The target is 5-formyltetrahydrofolate cyclo-ligase from Caldimicrobium sp., an enzyme of folate metabolism. The site spans helices and nearby loops and strands, with a mix of charged and hydrophobic side chains.

Target sequence: MSVHQEEKTKLRSLFLAKREALSEVLVKDLSCKISQEAFKFILLQGFTKLAFYMAKGKEVSLSKAIGKSFIEGKGVYLPKTWLKERRLTFHRVYSFSDFVPGPFGLLEPNPKNEEADLGSLEVIFIPGLAFDVKGYRLGYGGGFYDRVLRETSALKVGVCYSFQLVECLPVEPHDVPVDLILTEDGTIQCQKP

The binder is a 126-residue nanobody, which starts as: QVQLVESGGGLVQAGGSLRLSCAASGRNFSRVAMGWFRQAQGKEREFVATIEAGEGKQYYTNSVKGRFTISRDDATNTVYLQMNSLKPEDTAIYYCAAGVWFPGYDYSDEDNVLYWGQGTQVTVSS

In silico complex, binder last:
Amino acid sequence: MSVHQEEKTKLRSLFLAKREALSEVLVKDLSCKISQEAFKFILLQGFTKLAFYMAKGKEVSLSKAIGKSFIEGKGVYLPKTWLKERRLTFHRVYSFSDFVPGPFGLLEPNPKNEEADLGSLEVIFIPGLAFDVKGYRLGYGGGFYDRVLRETSALKVGVCYSFQLVECLPVEPHDVPVDLILTEDGTIQCQKP
Amino acid sequence: QVQLVESGGGLVQAGGSLRLSCAASGRNFSRVAMGWFRQAQGKEREFVATIEAGEGKQYYTNSVKGRFTISRDDATNTVYLQMNSLKPEDTAIYYCAAGVWFPGYDYSDEDNVLYWGQGTQVTVSS
Repeated sequence: MSVHQEEKTKLRSLFLAKREALSEVLVKDLSCKISQEAFKFILLQGFTKLAFYMAKGKEVSLSKAIGKSFIEGKGVYLPKTWLKERRLTFHRVYSFSDFVPGPFGLLEPNPKNEEADLGSLEVIFIPGLAFDVKGYRLGYGGGFYDRVLRETSALKVGVCYSFQLVECLPVEPHDVPVDLILTEDGTIQCQKP
Repeated sequence: QVQLVESGGGLVQAGGSLRLSCAASGRNFSRVAMGWFRQAQGKEREFVATIEAGEGKQYYTNSVKGRFTISRDDATNTVYLQMNSLKPEDTAIYYCAAGVWFPGYDYSDEDNVLYWGQGTQVTVSS
């Protein structure tokens, strides 16, 4: 295990513990605020082909932004998990009734639904345990989003609580940063060379 | 822009019937769950009924089950609440709501409501 991987493992445990310490009430309140900002951002940018995620545990929930996006007639795409391949595909969803049970107790899109061309998505909202000011992400270690980040042309928006935004994270040569970070305090443009 | 407008409220004798309507402005309300909540004077607002998007699975609070029927007409963006065998305890302001789908059983959680209507009064006299 590289020095960066050992450091990342320690940071993952730290940020998981901090997130699990949030009350359910606070998770709901902060998720509501972040969802409102996400939807305002979508409307301001005029985006029509949107990739979201479904929250697991105490992740920021974007379910209100997803619901409002359905009402506005936006193209909503959600991830299907392929555990053995450690990859995600994104599938068109027209309503919350378009879900089937997936791994980890999450609802996922029916795999027969239209699969997104990652090059056609305009914005992708990406979860993480932490983000730094340059947009580098600390994920869960499975590599599921790392491949998506390398392949998509979409605007990449990291989604987290404000305490998960840090000055600097360990970075590997192949890590792809996000473009923006969205917290309950609003959007932050990531620093780029 | 997004607006939910209830109608059909009023005064009715116990044992009577009313049909509430909720017109949703715009399009695509067929893609979200719709529901009814009510608030009696001096009480907290409570869940009455929800109808899911798609196949239209329905849920009811126990006190109205068998007496109230929720339905939706997606062609007109309208949700209905047929209220039969009305009791004085059904007296309340009735609110239409559009909300997100809940995995599990907590369809009564108001935190998942996206839009509320202004409400319509139902009064059941003894």

Every effect described here rests on how a structure prediction model rates the interface, so structures and outcomes alike are computed, not measured. Residues are numbered sequentially along each chain, without an antibody scheme. Each round makes a substitution in the incumbent, the best design so far.

Q: Is the R31L variant predicted to be a stronger binder?

A: No, it is predicted to be weaker. R31, in CDR1, rests against the target's F70, Y94 and S95, close to the like charge of target R92. Leucine removes that possible repulsion but loses Y94. Contacts appear elsewhere, including binder F102 against target F99, yet they apparently do not compensate. R31 stays.

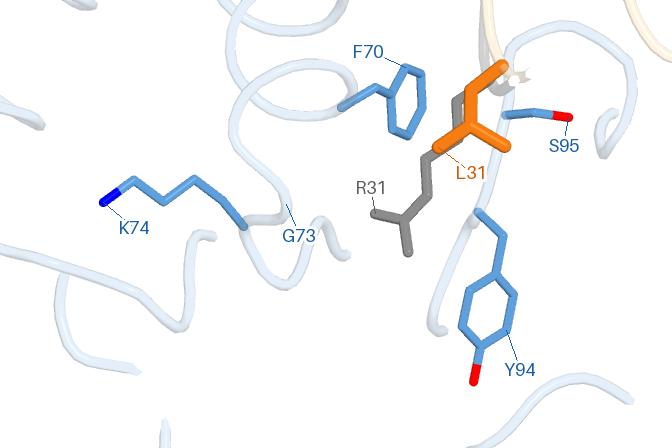
R31L beside target F70, Y94 and S95, with the old side chain gray, the new one orange and target residues blue. Here and below, any dashes link polar atoms that lie close in one sampled model; the description keeps to bonds found in a majority of the models.

Q: Is R31Y likely to gain or lose affinity for the target?

A: Likely to lose it. Tyrosine keeps target Y94 but gives up F70 and S95. Binder R27 picks up target I71 and a salt bridge to E72, while binder N28 loses its packing and its hydrogen bond to the I71 backbone. A rigid ring may fit this surface less well than flexible arginine, and the starting design remains the incumbent.

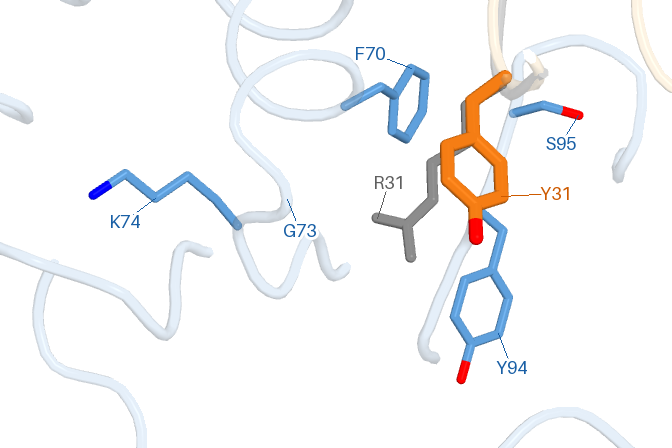
R31Y with target F70, Y94 and S95.

Q: Is the modelled effect of D109S on affinity enhancing, neutral or detrimental?

A: Neutral. D109, in CDR3, forms a salt bridge with target K28, whereas serine makes no lasting contact. The bridge seems to be worth little, as is common when water competes for both charges. The substitution is not kept.

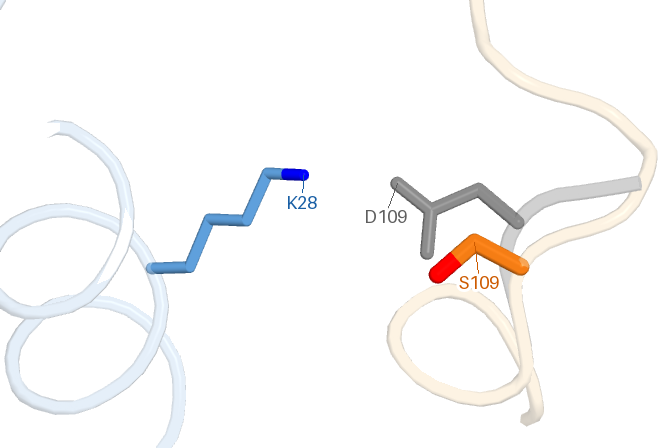
D109S with target K28.

Q: Does G99L make a stronger binder?

A: Yes, the prediction is stronger. Glycine at this CDR3 position has no stable contact, and leucine only grazes target F96. Elsewhere, binder V113 gains a backbone hydrogen bond to target K64, and binder L114 loses touch with target K68. With so little direct contact, leucine may act by shaping the loop, which glycine leaves flexible. G99L is carried forward.

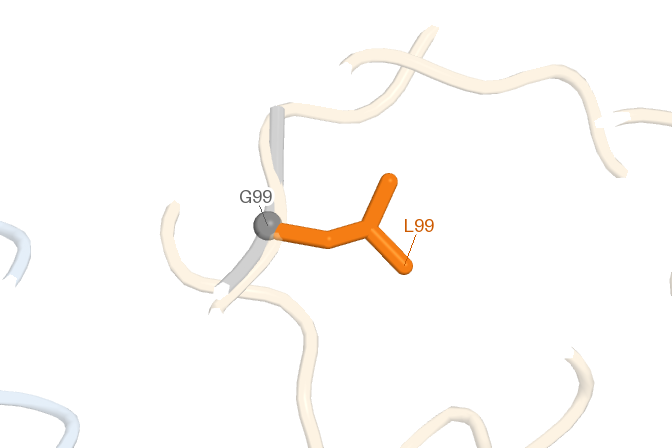
G99L, with no target residue near enough to draw.

Q: Should we expect L114G to gain or lose affinity?

A: Expect a large loss. In the incumbent, L114 of CDR3 lies against K64 and G67 on a target helix. With glycine there, the model cannot place the nanobody with confidence. Target G67 has no side chain, so it plausibly leaves a hollow that leucine fills and another glycine cannot. L114 stays.

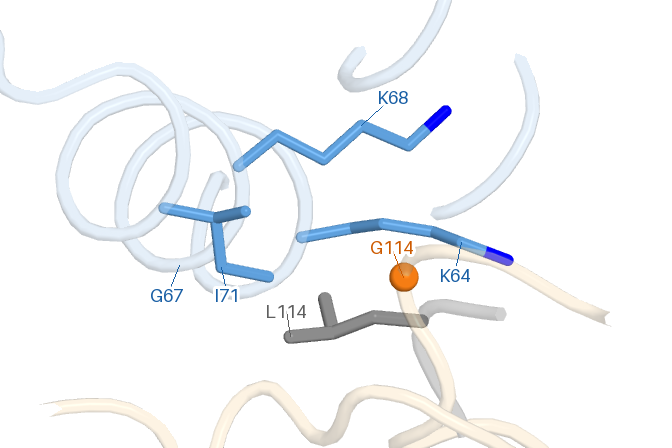
L114G with target K64, G67, K68 and I71.

Q: How does D111Y affect predicted affinity: enhancing, neutral or detrimental?

A: Enhancing. In the incumbent's CDR3, D111 has a salt bridge to target K28 and a backbone hydrogen bond to target K64. Tyrosine keeps the backbone bond and trades the bridge for packing against both lysines. Lysine carries its charge on a long hydrocarbon stem, and covering those stems with a ring appears more useful here than pairing charges. D111Y joins G99L in the incumbent.

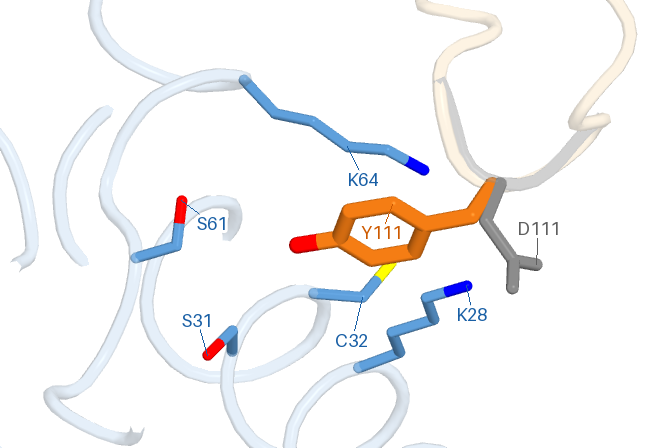
D111Y with target K28, C32 and K64.

Q: Is the V113Y variant a stronger binder?

A: No, it is predicted to be far weaker. Either residue at this CDR3 position makes the backbone hydrogen bond to target K64. The differences lie elsewhere: binder R31 moves away from target Y94 and R92, and binder V100 leaves K64, although binder W101 gains contact with target F96. The larger side chain may disturb how the loops sit. V113 stays.

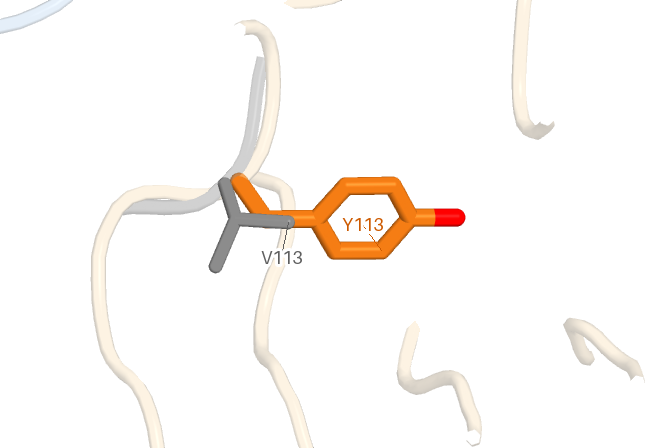
V113Y, with no target residue within drawing range.

Q: Is A53L likely to gain or lose affinity?

A: Likely neither; affinity probably holds. A53, in CDR2, brushes target S97, and leucine settles against target S95. Meanwhile binder N28 loses its hold on target I71, so the gain and loss may cancel. The incumbent keeps alanine.

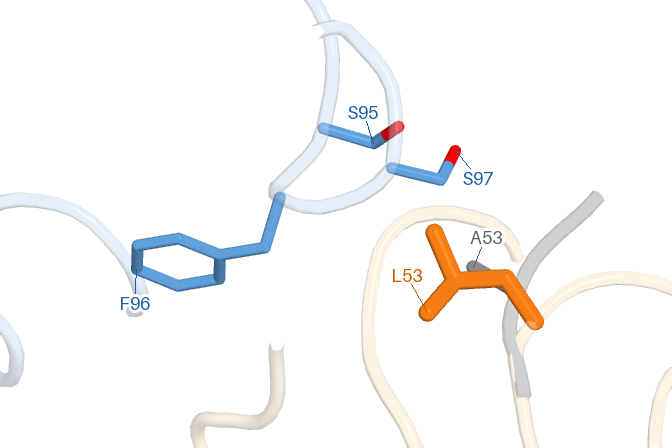
A53L with target S95, F96 and S97.

Q: Does the model class L114F as enhancing, neutral or detrimental?

A: Neutral. Phenylalanine retains leucine's contacts with target K64 and G67 and extends to K68 and I71, while binder V32 reaches target F70. The helix seems to accept a larger hydrophobic group, but the wider contact brings no predicted advantage. Leucine is retained.

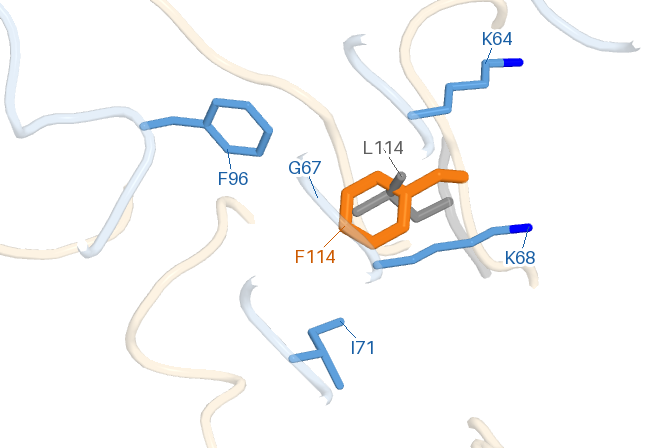
L114F with target K64, G67, K68, I71 and F96.

Q: Does V32H give a stronger binder?

A: No, the computed binding is much weaker. V32, in CDR1, sits against target I71 and F96. Histidine touches F70 and I71 instead, while binder R31 loses target F70 and binder N28 loses target I71. A bigger, more polar ring probably suits this greasy patch poorly and displaces its neighbours. V32 stays.

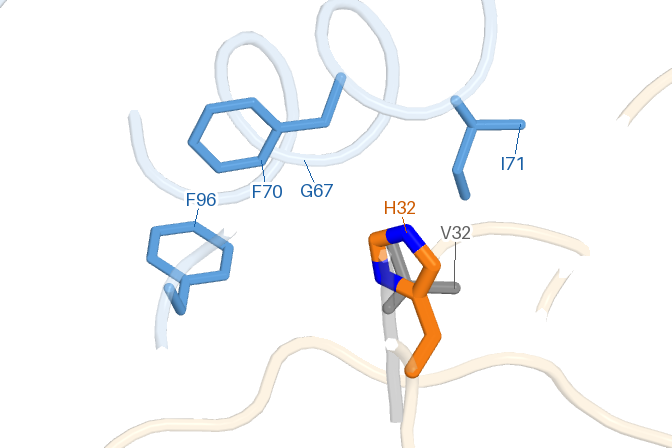
V32H with target G67, F70, I71 and F96.

Q: Would R27Q be expected to gain or lose affinity?

A: Probably neither. R27, in CDR1, only skims target I71 and E72, and glutamine skims I71 alone. The positive charge appears to add little despite the nearby glutamate. The incumbent is unchanged.

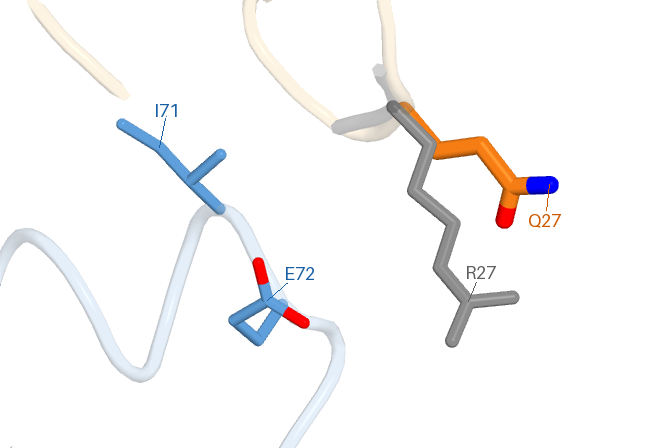
R27Q with target I71 and E72.

Q: Is L99A enhancing, neutral or detrimental for predicted affinity?

A: Detrimental. Alanine loses leucine's faint contact with target F96. In CDR1, V32 gains target G67, but N28 lets go of target I71. Both glycine and alanine fare worse than leucine, which suggests that position 99 needs some bulk, perhaps to support the loops, and that merely replacing glycine is not enough. L99 stays.

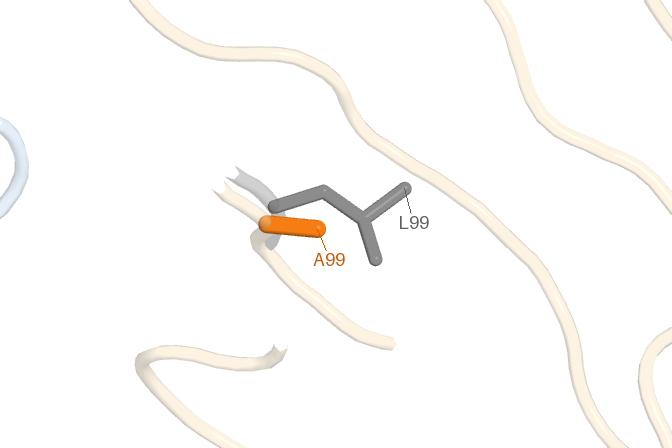
L99A, with no target residue close enough to show.

Q: Is the F102Y variant a stronger binder?

A: No, it is predicted to bind about as well. F102, in CDR3, nestles among the target's hydrophobic M54, F96, F99 and L107, and tyrosine meets the same residues. The shared ring seems to do the work, with the hydroxyl simply tolerated. Phenylalanine is retained.

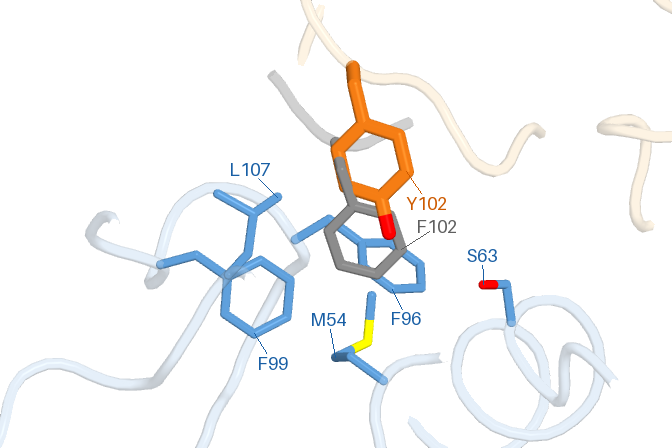
F102Y with target M54, F96, F99 and L107.

Q: Is L114D likely to gain or lose affinity?

A: Likely to lose a great deal. Leucine covers target K64 and G67, whereas the aspartate variant yields no reliable binding arrangement. An acid might look attractive near target lysines, but burying a charge against a helix is costly. Together with glycine and phenylalanine, this result points to a need for hydrophobic bulk. L114 stays.

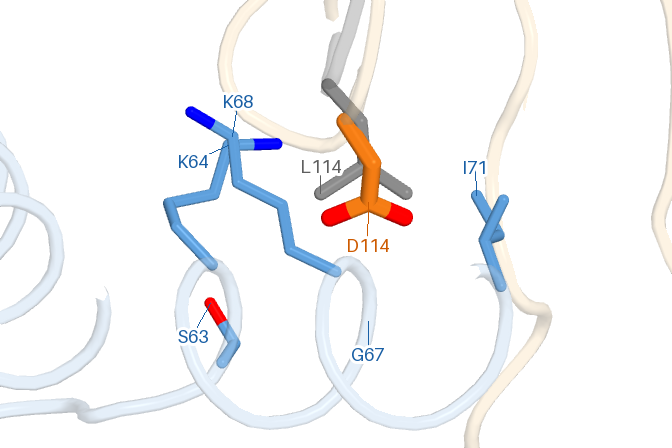
L114D with target K64, G67, K68 and I71.

Q: Is the computed effect of W101F enhancing, neutral or detrimental?

A: Neutral. Both rings at this CDR3 position make only glancing contact with target F96. Binder F102 gains target S63 while binder N28 loses target I71. Tryptophan's extra size seems to matter little to the interface, and the substitution is not adopted.

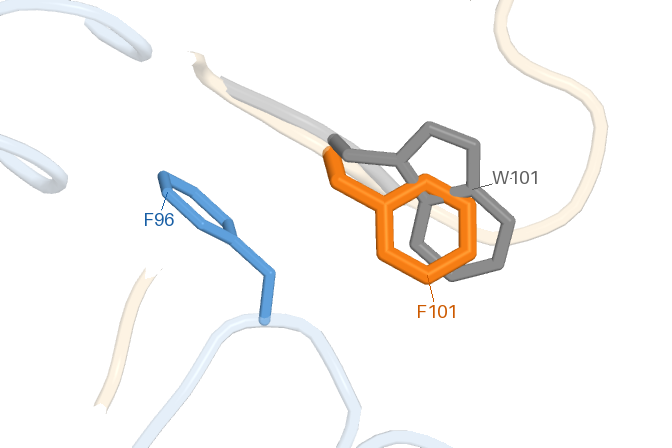
W101F with target F96.

Q: Does D106E make a stronger binder?

A: Yes, it is modelled as stronger. Neither acid at this CDR3 position has a persistent contact with the target. Elsewhere, binder F102 gains target S63, and binder Y111 loses its backbone hydrogen bond to target K64. The longer side chain might adjust the loop, but the contacts do not explain the gain. D106E enters the incumbent.

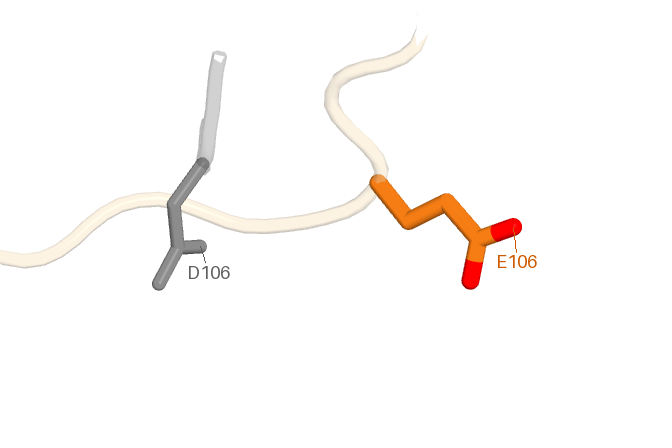
D106E, with the old binder laid onto the new pose and no target residue near enough to draw.

Q: Should F102T gain or lose affinity?

A: It is likely to lose affinity. Phenylalanine touches target M54, S63, F96, F99 and L107, while threonine reaches only F96. Binder Y111 recovers its backbone bond to target K64, and binder L114 loses target K68. A small polar side chain presumably leaves bare the hydrophobic patch that either aromatic ring covers. F102 stays.

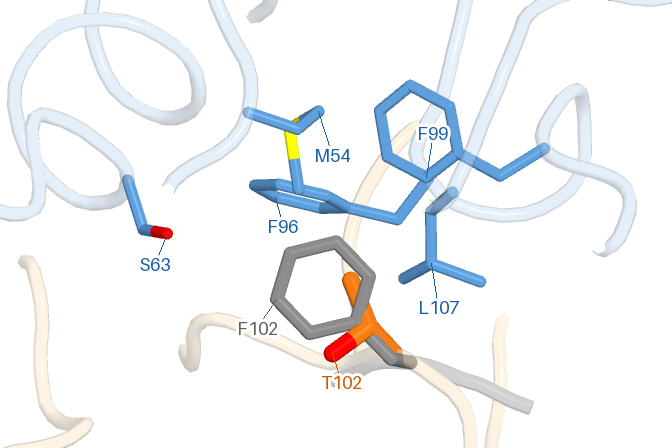
F102T with target M54, S63, F96, F99 and L107.

The best design overall is G99L/D106E/D111Y. It is predicted to bind far better than the start, and its interface is modelled with confidence.

Final sequence: QVQLVESGGGLVQAGGSLRLSCAASGRNFSRVAMGWFRQAQGKEREFVATIEAGEGKQYYTNSVKGRFTISRDDATNTVYLQMNSLKPEDTAIYYCAALVWFPGYEYSDEYNVLYWGQGTQVTVSS

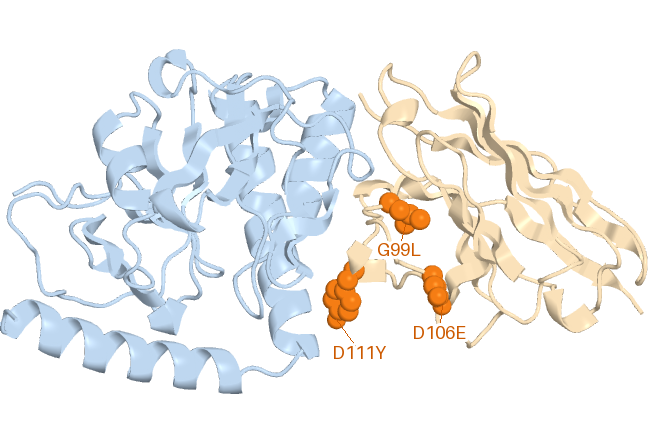
The final complex, with the target pale blue, the binder pale orange and the side chains that differ from the start as orange spheres.

So what does this target want from a binder? The predictions favor hydrophobic cover in two places reached by CDR3. Position 114 needs a substantial nonpolar side chain, leucine or phenylalanine, over the target helix at K64 and G67. Position 102 does best with an aromatic ring, phenylalanine or tyrosine, against target M54, F96, F99 and L107. In CDR1, the models prefer compact valine at 32 beside target I71, and arginine at 31 along target F70 and Y94, despite the neighbouring positive charge.

Around target K28, packing is favored over charge pairing. The salt bridge from binder D109 appears dispensable, and tyrosine beats aspartate at 111, where it ends up against target K28, D29 and C32 with a hydrogen bond to D29. Side chains with little or no target contact matter too: leucine at 99, glutamate at 106 and valine at 113 are preferred, possibly for the shape they give CDR3.

The predictions argue most strongly against glycine or aspartate at 114, histidine at 32 and tyrosine at 113. They also disfavor small residues at 99 and 102, and leucine or tyrosine at 31.